Biochemist: How does a small helical binder cover a long, greasy surface while satisfying the charges and amides along its edges? That is the problem posed by this site on a Brevibacillus transcriptional regulator with an XRE-family HTH domain.

The target sequence is MDNIFGERLRILREEKNLKQEELGEVLGVGKVTIHGYESGKRKPSFEILIQIANYFQVTTDYLLGLTTDRTPPAKIDIINQNAQKLNEFLAELDKNKQDQFFEFLEVYVNGMKASNRPE

The starting binder, an 86-residue minibinder, is SDEKAEKLIKFYLEAEVLIKQFKDDGVDVDEFEEALDGLIDVLIAVEEGDKELTKKLLKDFIKLMPDNIEILAEIAEKKKKKKKKQ

Folding the sequences together gives this model.
């Protein structure tokens, strides 16, 4: 039985020279939980999956075996390469608009989470 | 500097995941996807150094955000009313 998520998590962890315990500290879980993920005995929650994708700069599609390409998608690359330039552009226009822009993004995501919340 | 990139990446990843969940629930996500594409278009214009296009696209992106928030509030209200009828 293929354990694609666990195999890819182990590869990503080892590439950063992290012990399972150290990755657990990053994710707010115990070493046994990381071992469970990597061995295929435990599935990550949706929130943990997102945390892993963000920490290692990979997509959830890569982690779940929907693609073999672990390079971040082009859209994430564009964000990484240009976020500082955008932040500087916003600051040149108006520092208040700079702060408002990023606060607005948080309101957007919080609204989506509230609308999707199970009852 | 890297803090702002992390905020944008977190926003993008969380929004993509939530949009997939809305699609599974049968919600029309076209306006949410348009907002994400609009953010990317702003960043491409920034990369190209086109300050006037960046201003225009940023204004367009900001105008989309209040509409999307209203749509989200309507979805939450419909879920609330559906529960009361049961």

Structural biologist: Every structure and outcome here is computed, with the predicted interface judged rather than binding measured.

Biochemist: Is predicted binding lower or higher after the binder mutations L18Y and F22W?

Structural biologist: Essentially the same. In the binder's first helix, Y18 adds target F46 to leucine's contacts, while W22 hydrogen-bonds to target N116 but leaves S115. Binder E14 loses its salt bridge to target K113, so gains and losses may cancel. The starting design remains the running best.

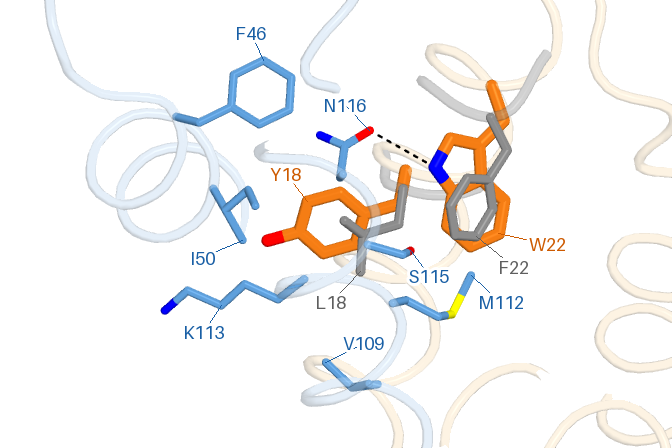
L18Y and F22W near target F46, M112, K113 and N116, with old side chains gray, new ones orange and target residues blue. Only one of the repeated predictions is pictured each time, with dashes for its possible hydrogen bonds; the text goes by what most predictions agree on, which may be fewer bonds.

Biochemist: Do K4R and P66G damage the interface?

Structural biologist: No, predicted binding improves greatly, and this candidate becomes the running best. R4 keeps lysine's contacts with target N87 and F102, and its guanidinium adds a salt bridge to D99. G66 largely gives up target F104, but removing proline may relax the binder's third helix. Either mutation could be responsible.

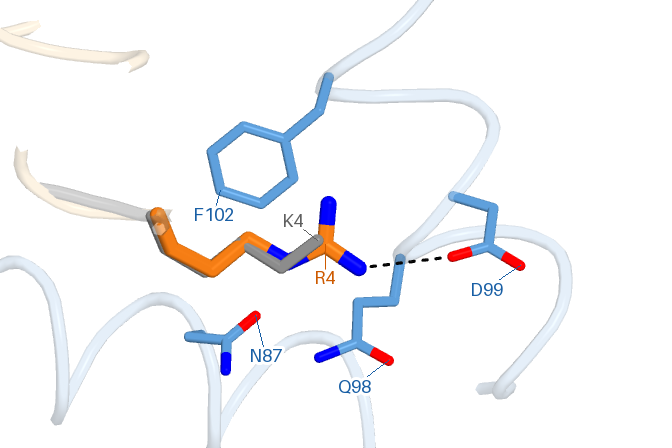
K4R beside target N87, Q98, D99 and F102.

Biochemist: Would you rate K20Y with Q21M as positive, negative or null for affinity?

Structural biologist: Null, in the prediction, so neither is kept. Y20 trades a salt bridge with target D61 for nonpolar contact with L64 and L66. M21 still touches target N116 but loses glutamine's hydrogen bond. The new burial may just repay the lost polar bonds.

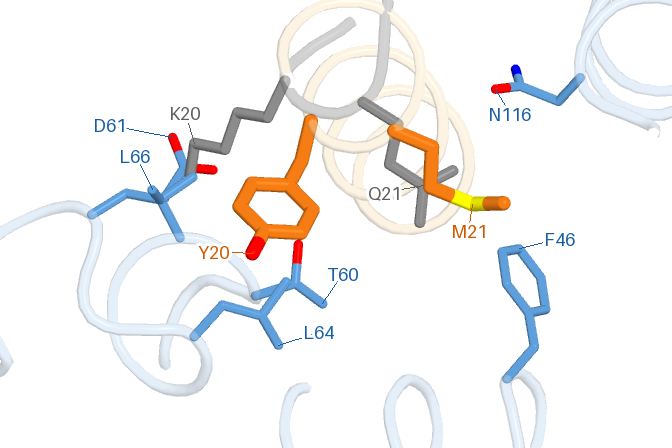
K20Y and Q21M with target D61, L64, L66 and N116.

Biochemist: Is K20E with F61M an improvement over the running best?

Structural biologist: No, it is predicted to be on par, and we leave it. E20 abandons target D61, again suggesting that this salt bridge is dispensable. M61, in the third helix, loses target L105 but stays against F101, where a flexible hydrophobic chain apparently suffices.

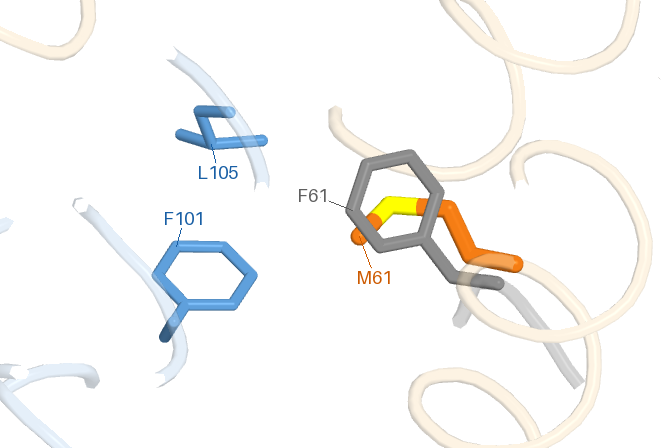
F61M next to target F101 and L105.

Biochemist: Would a candidate with A5N, E47G and I69M bind better or worse?

Structural biologist: Better, by prediction, and it becomes the running best. Where alanine only grazed the target, N5 rests against A83 and hydrogen-bonds to N87. G47, in the second helix, exchanges contact with target N82 for a backbone hydrogen bond to K85. M69 shifts from target F104 to Y108. The new hydrogen bonds plausibly help, but no mutation is isolated.

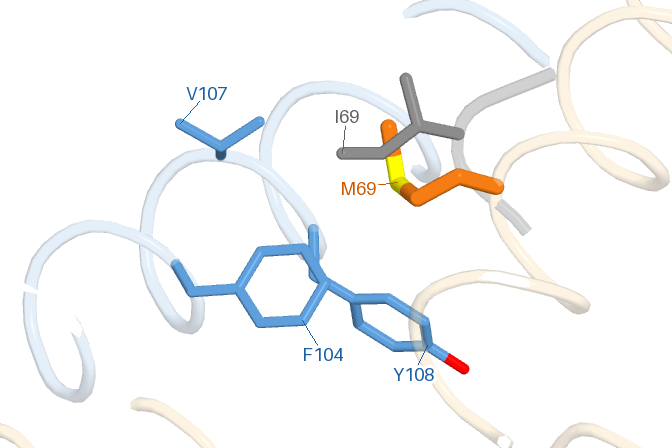
I69M among target F104, V107 and Y108.

Biochemist: Will the target be bound less tightly after L18Y, T54A and I62E?

Structural biologist: No, about equally tightly in the model, so the running best stands. Y18 adds target V109 and N116, including a backbone hydrogen bond, while binder E14 again loses its bridge to target K113. A54 still touches target F89. E62 trades contact with target F101 for a salt bridge to K97.

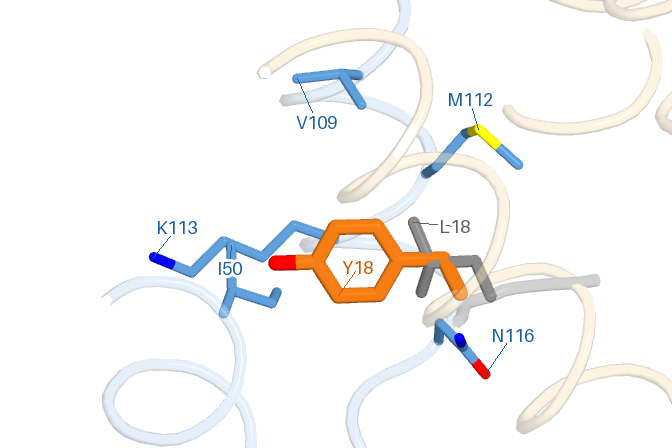
L18Y beside target V109, M112, K113 and N116.

Biochemist: Does binding go up or down with R4Q, F22Y and F32H?

Structural biologist: Down, in the prediction, so they are dropped. Y22 hydrogen-bonds to the backbone of target M112 but leaves S115, and H32 gains a hydrogen bond to target Y108. Neutral Q4 bonds to target N87 but loses Q98 and the D99 salt bridge. That fits a useful role for arginine without proving it.

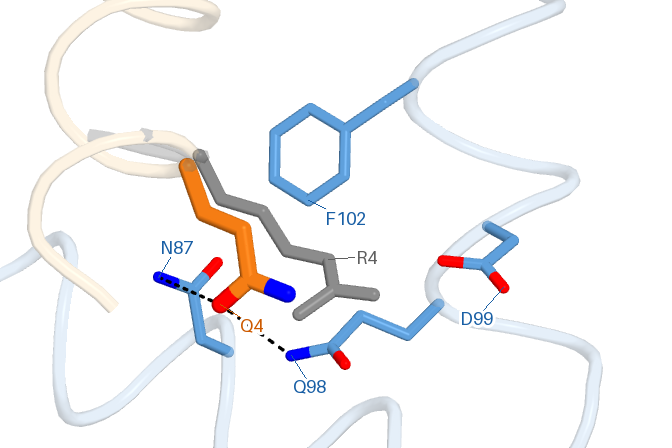
R4Q with target N87, Q98, D99 and F102.

Biochemist: Can you tell me whether M65Y and N68H harm the interface?

Structural biologist: Yes, predicted binding suffers badly, and both are discarded. Methionine lay against target F104, L105 and Y108; Y65 exchanges L105 for V107. H68 preserves the hydrogen bond to target Y108. Binder I62 and M69 lose target F101 and Y108 respectively, suggesting that the rigid rings disturb the third helix's fit.

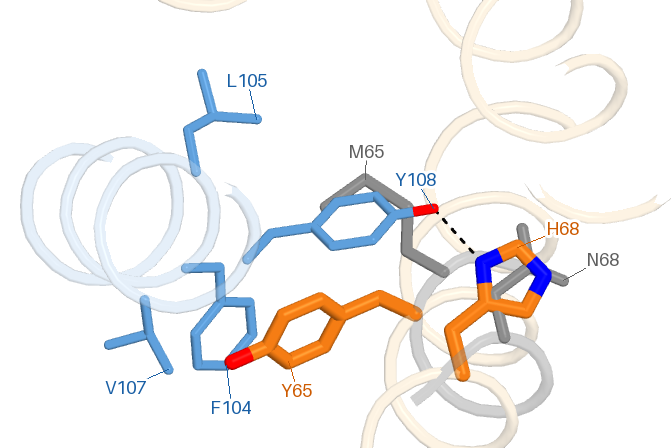
M65Y and N68H against target F104, L105, V107 and Y108.

Biochemist: Positive, negative or null for Q21M, F32L and M65L?

Structural biologist: Most likely null for predicted affinity, so we keep the running best. M21 loses the hydrogen bond to target N116, and L32, like phenylalanine, only brushes Y108. L65 holds target F104 and Y108 without L105, so losing L105 alone probably doesn't explain the tyrosine candidate's result.

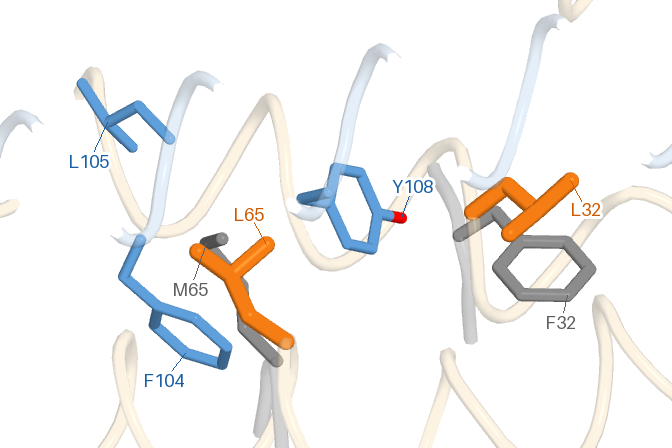
M65L and F32L near target F104, L105 and Y108.

Biochemist: Do D25R, N68Q and L72T improve on the running best?

Structural biologist: No, they are a predicted step backward and are set aside. R25 gains hydrogen bonds to target N116, and Q68 keeps the one to Y108. However, L72 covered target G111, M112 and S115 and made a backbone hydrogen bond to S115. The shorter threonine scarcely reaches that patch, which may be the cost.

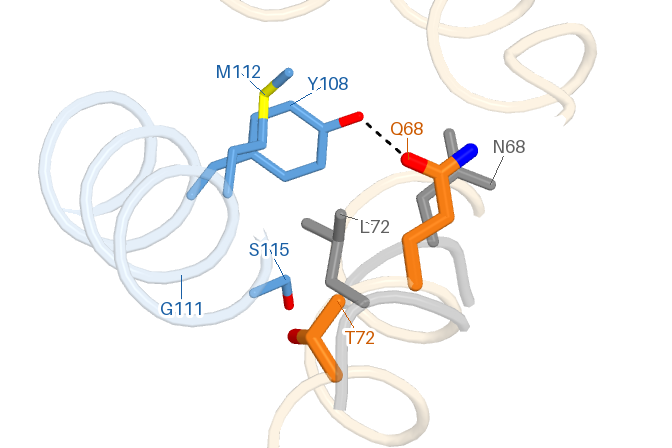
L72T and N68Q with target Y108, G111, M112 and S115.

Biochemist: Would the candidate with Q21P, F22K and L39K bind the target better or worse than the running best?

Structural biologist: Far worse, by prediction, and none of these mutations is kept. The binder cannot be placed reliably, so its new contacts are unknown. Proline could disrupt the first helix where Q21 bonded to target N116, and K22 replaces a ring that covered target M112. L39 had little target contact, so a charge there might instead upset the binder's fold.

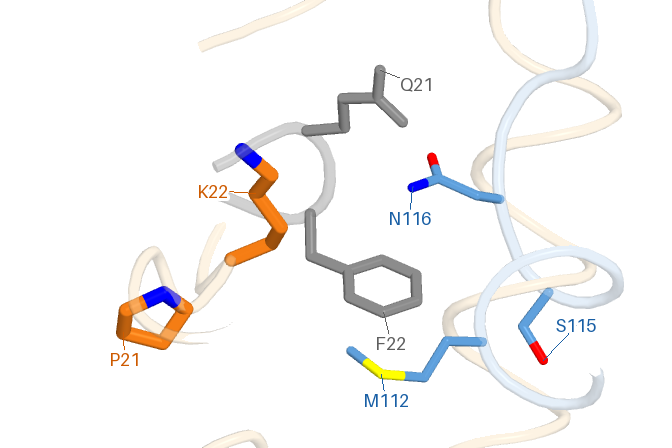
F22K and Q21P laid onto the earlier design's pose, near target M112, S115 and N116.

Biochemist: Is the target held less tightly with K10I, V17N and L72H?

Structural biologist: Yes, less tightly in the model, so they are dropped. Neither I10 nor N17 makes lasting target contact, and their predecessors made little or none. H72 retains much of leucine's footprint, adding target Y108 and a hydrogen bond to the M112 backbone. Binder F22 loses target S115 and I62 loses F101, but the contacts don't clearly explain the decline.

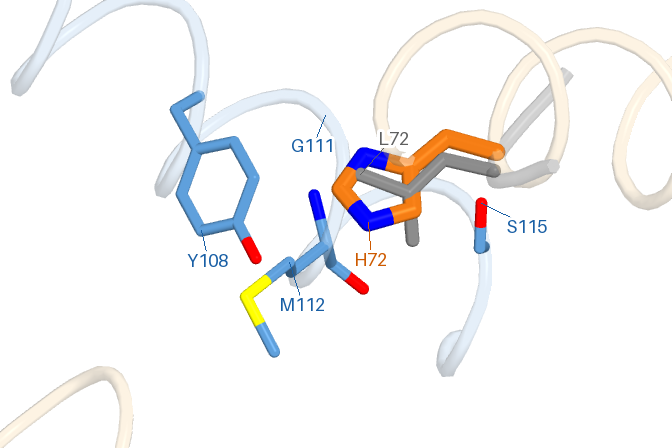
L72H by target Y108, G111, M112 and S115, with the old binder laid onto the new pose.

Biochemist: Is binding lower or higher after D37E, M65R and A76L?

Structural biologist: Much lower, as computed, so the running best stays. E37 keeps the salt bridge to target K75, and L76 still touches S115. R65 hydrogen-bonds to the backbone of target F104 but brings charge into an aromatic patch, and binder I62 loses target F101 and F104. Burying that charge is a plausible penalty.

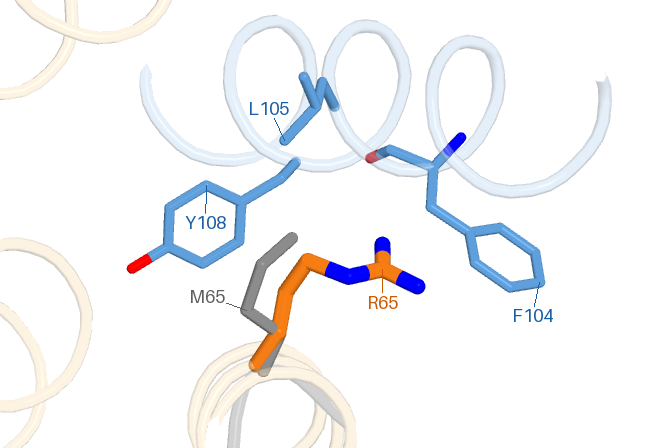
M65R against target F104, L105 and Y108.

Biochemist: Do L18Y and T54A, on their own, damage the interface?

Structural biologist: No, predicted binding holds, though neither is adopted. Y18 adds target F46, V109 and N116, and A54 keeps F89. As in each Y18 candidate, binder E14 loses its bridge to target K113, perhaps offsetting the gain. The similar result with I62E included suggests that its salt bridge brings no net benefit.

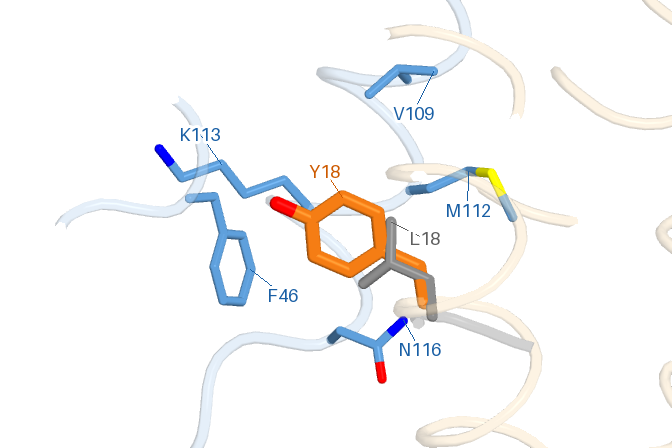
L18Y with target F46, V109, M112, K113 and N116.

Biochemist: How would you rate F32M, F61R and I75F for affinity?

Structural biologist: Strongly negative, as predicted, and all are discarded. No trustworthy bound arrangement emerges. Previously, binder F32 skimmed target Y108, I75 touched S115, and F61 lay against F101 and L105. Since methionine is tolerated at 61, I suspect arginine's charge, though the other mutations may contribute.

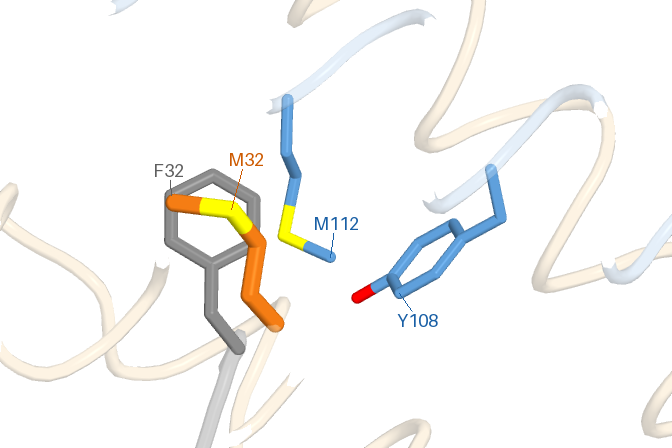
F32M near target Y108 and M112.

Biochemist: Is a candidate with A15M, L58M and N68K an improvement?

Structural biologist: No, it is predicted to be worse, and we leave it. M15 reaches target Y108, V109 and M112, where alanine hardly touched, and M58 keeps F101. K68 loses the hydrogen bond to target Y108, and binder F11 loses that ring too. The added bulk may displace existing contacts.

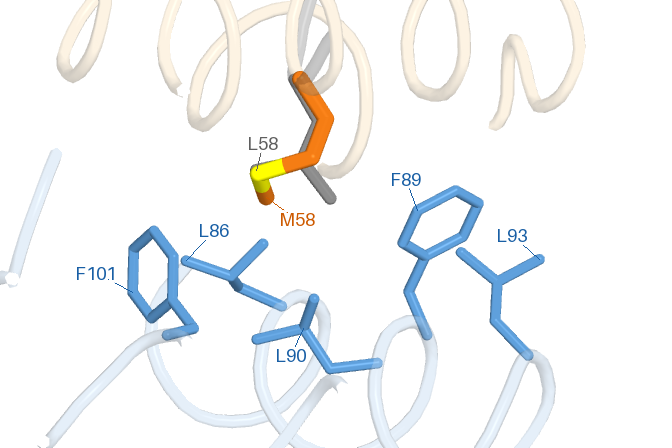
L58M among target F89, L90, L93 and F101.

Biochemist: Would Q21K with D25N bind better or worse than the running best?

Structural biologist: Neither; the prediction is about the same, so they aren't kept. K21 loses the hydrogen bond to target N116, and N25 stays as marginal there as aspartate. Binder K79 gains a hydrogen bond to the backbone of target R117. This edge seems forgiving.

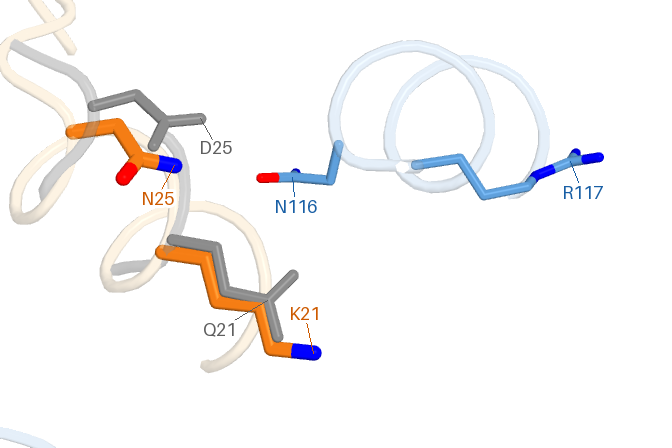
Q21K and D25N beside target N116 and R117.

Biochemist: Which design comes out best overall?

Structural biologist: The one carrying K4R, A5N, E47G, P66G and I69M, with a confidently modelled interface and far better predicted binding than the start.

Its sequence is SDERNEKLIKFYLEAEVLIKQFKDDGVDVDEFEEALDGLIDVLIAVGEGDKELTKKLLKDFIKLMGDNMEILAEIAEKKKKKKKKQ

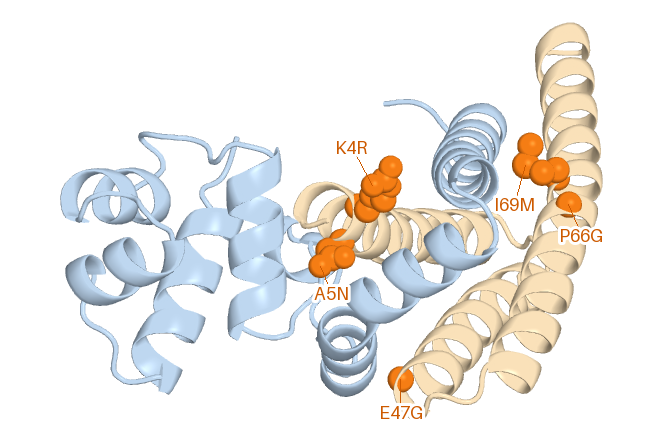
The whole final complex, with the target pale blue, the binder pale orange and side chains that differ from the start as orange spheres.

Biochemist: What does this target want from a binder?

Structural biologist: The predictions favor hydrophobic cover along its helices. Binder L8, Y12, I40 and L43 surround target I79, while F11, L58, F61, I62, M65 and M69 cover the stretch from target F101 to V109. Binder L18, F22 and L72 enclose target M112. Methionine or leucine suits binder position 65, phenylalanine or methionine suits 61, and leucine fares best at 72.

At the edges, they favor binder R4 pairing with target D99, N5 bonding to target N87 and N68 to target Y108, along with glycines at 47 and 66, though these preferences come from combined mutations. Binder positions 20 and 21 accept several side chains.

They argue against arginine at binder positions 61 or 65, tyrosine at 65, polar replacements at 72, and proline at 21 combined with lysines at 22 and 39. Extra hydrogen bonds are not enough to raise predicted binding, particularly when the existing hydrophobic fit is disturbed.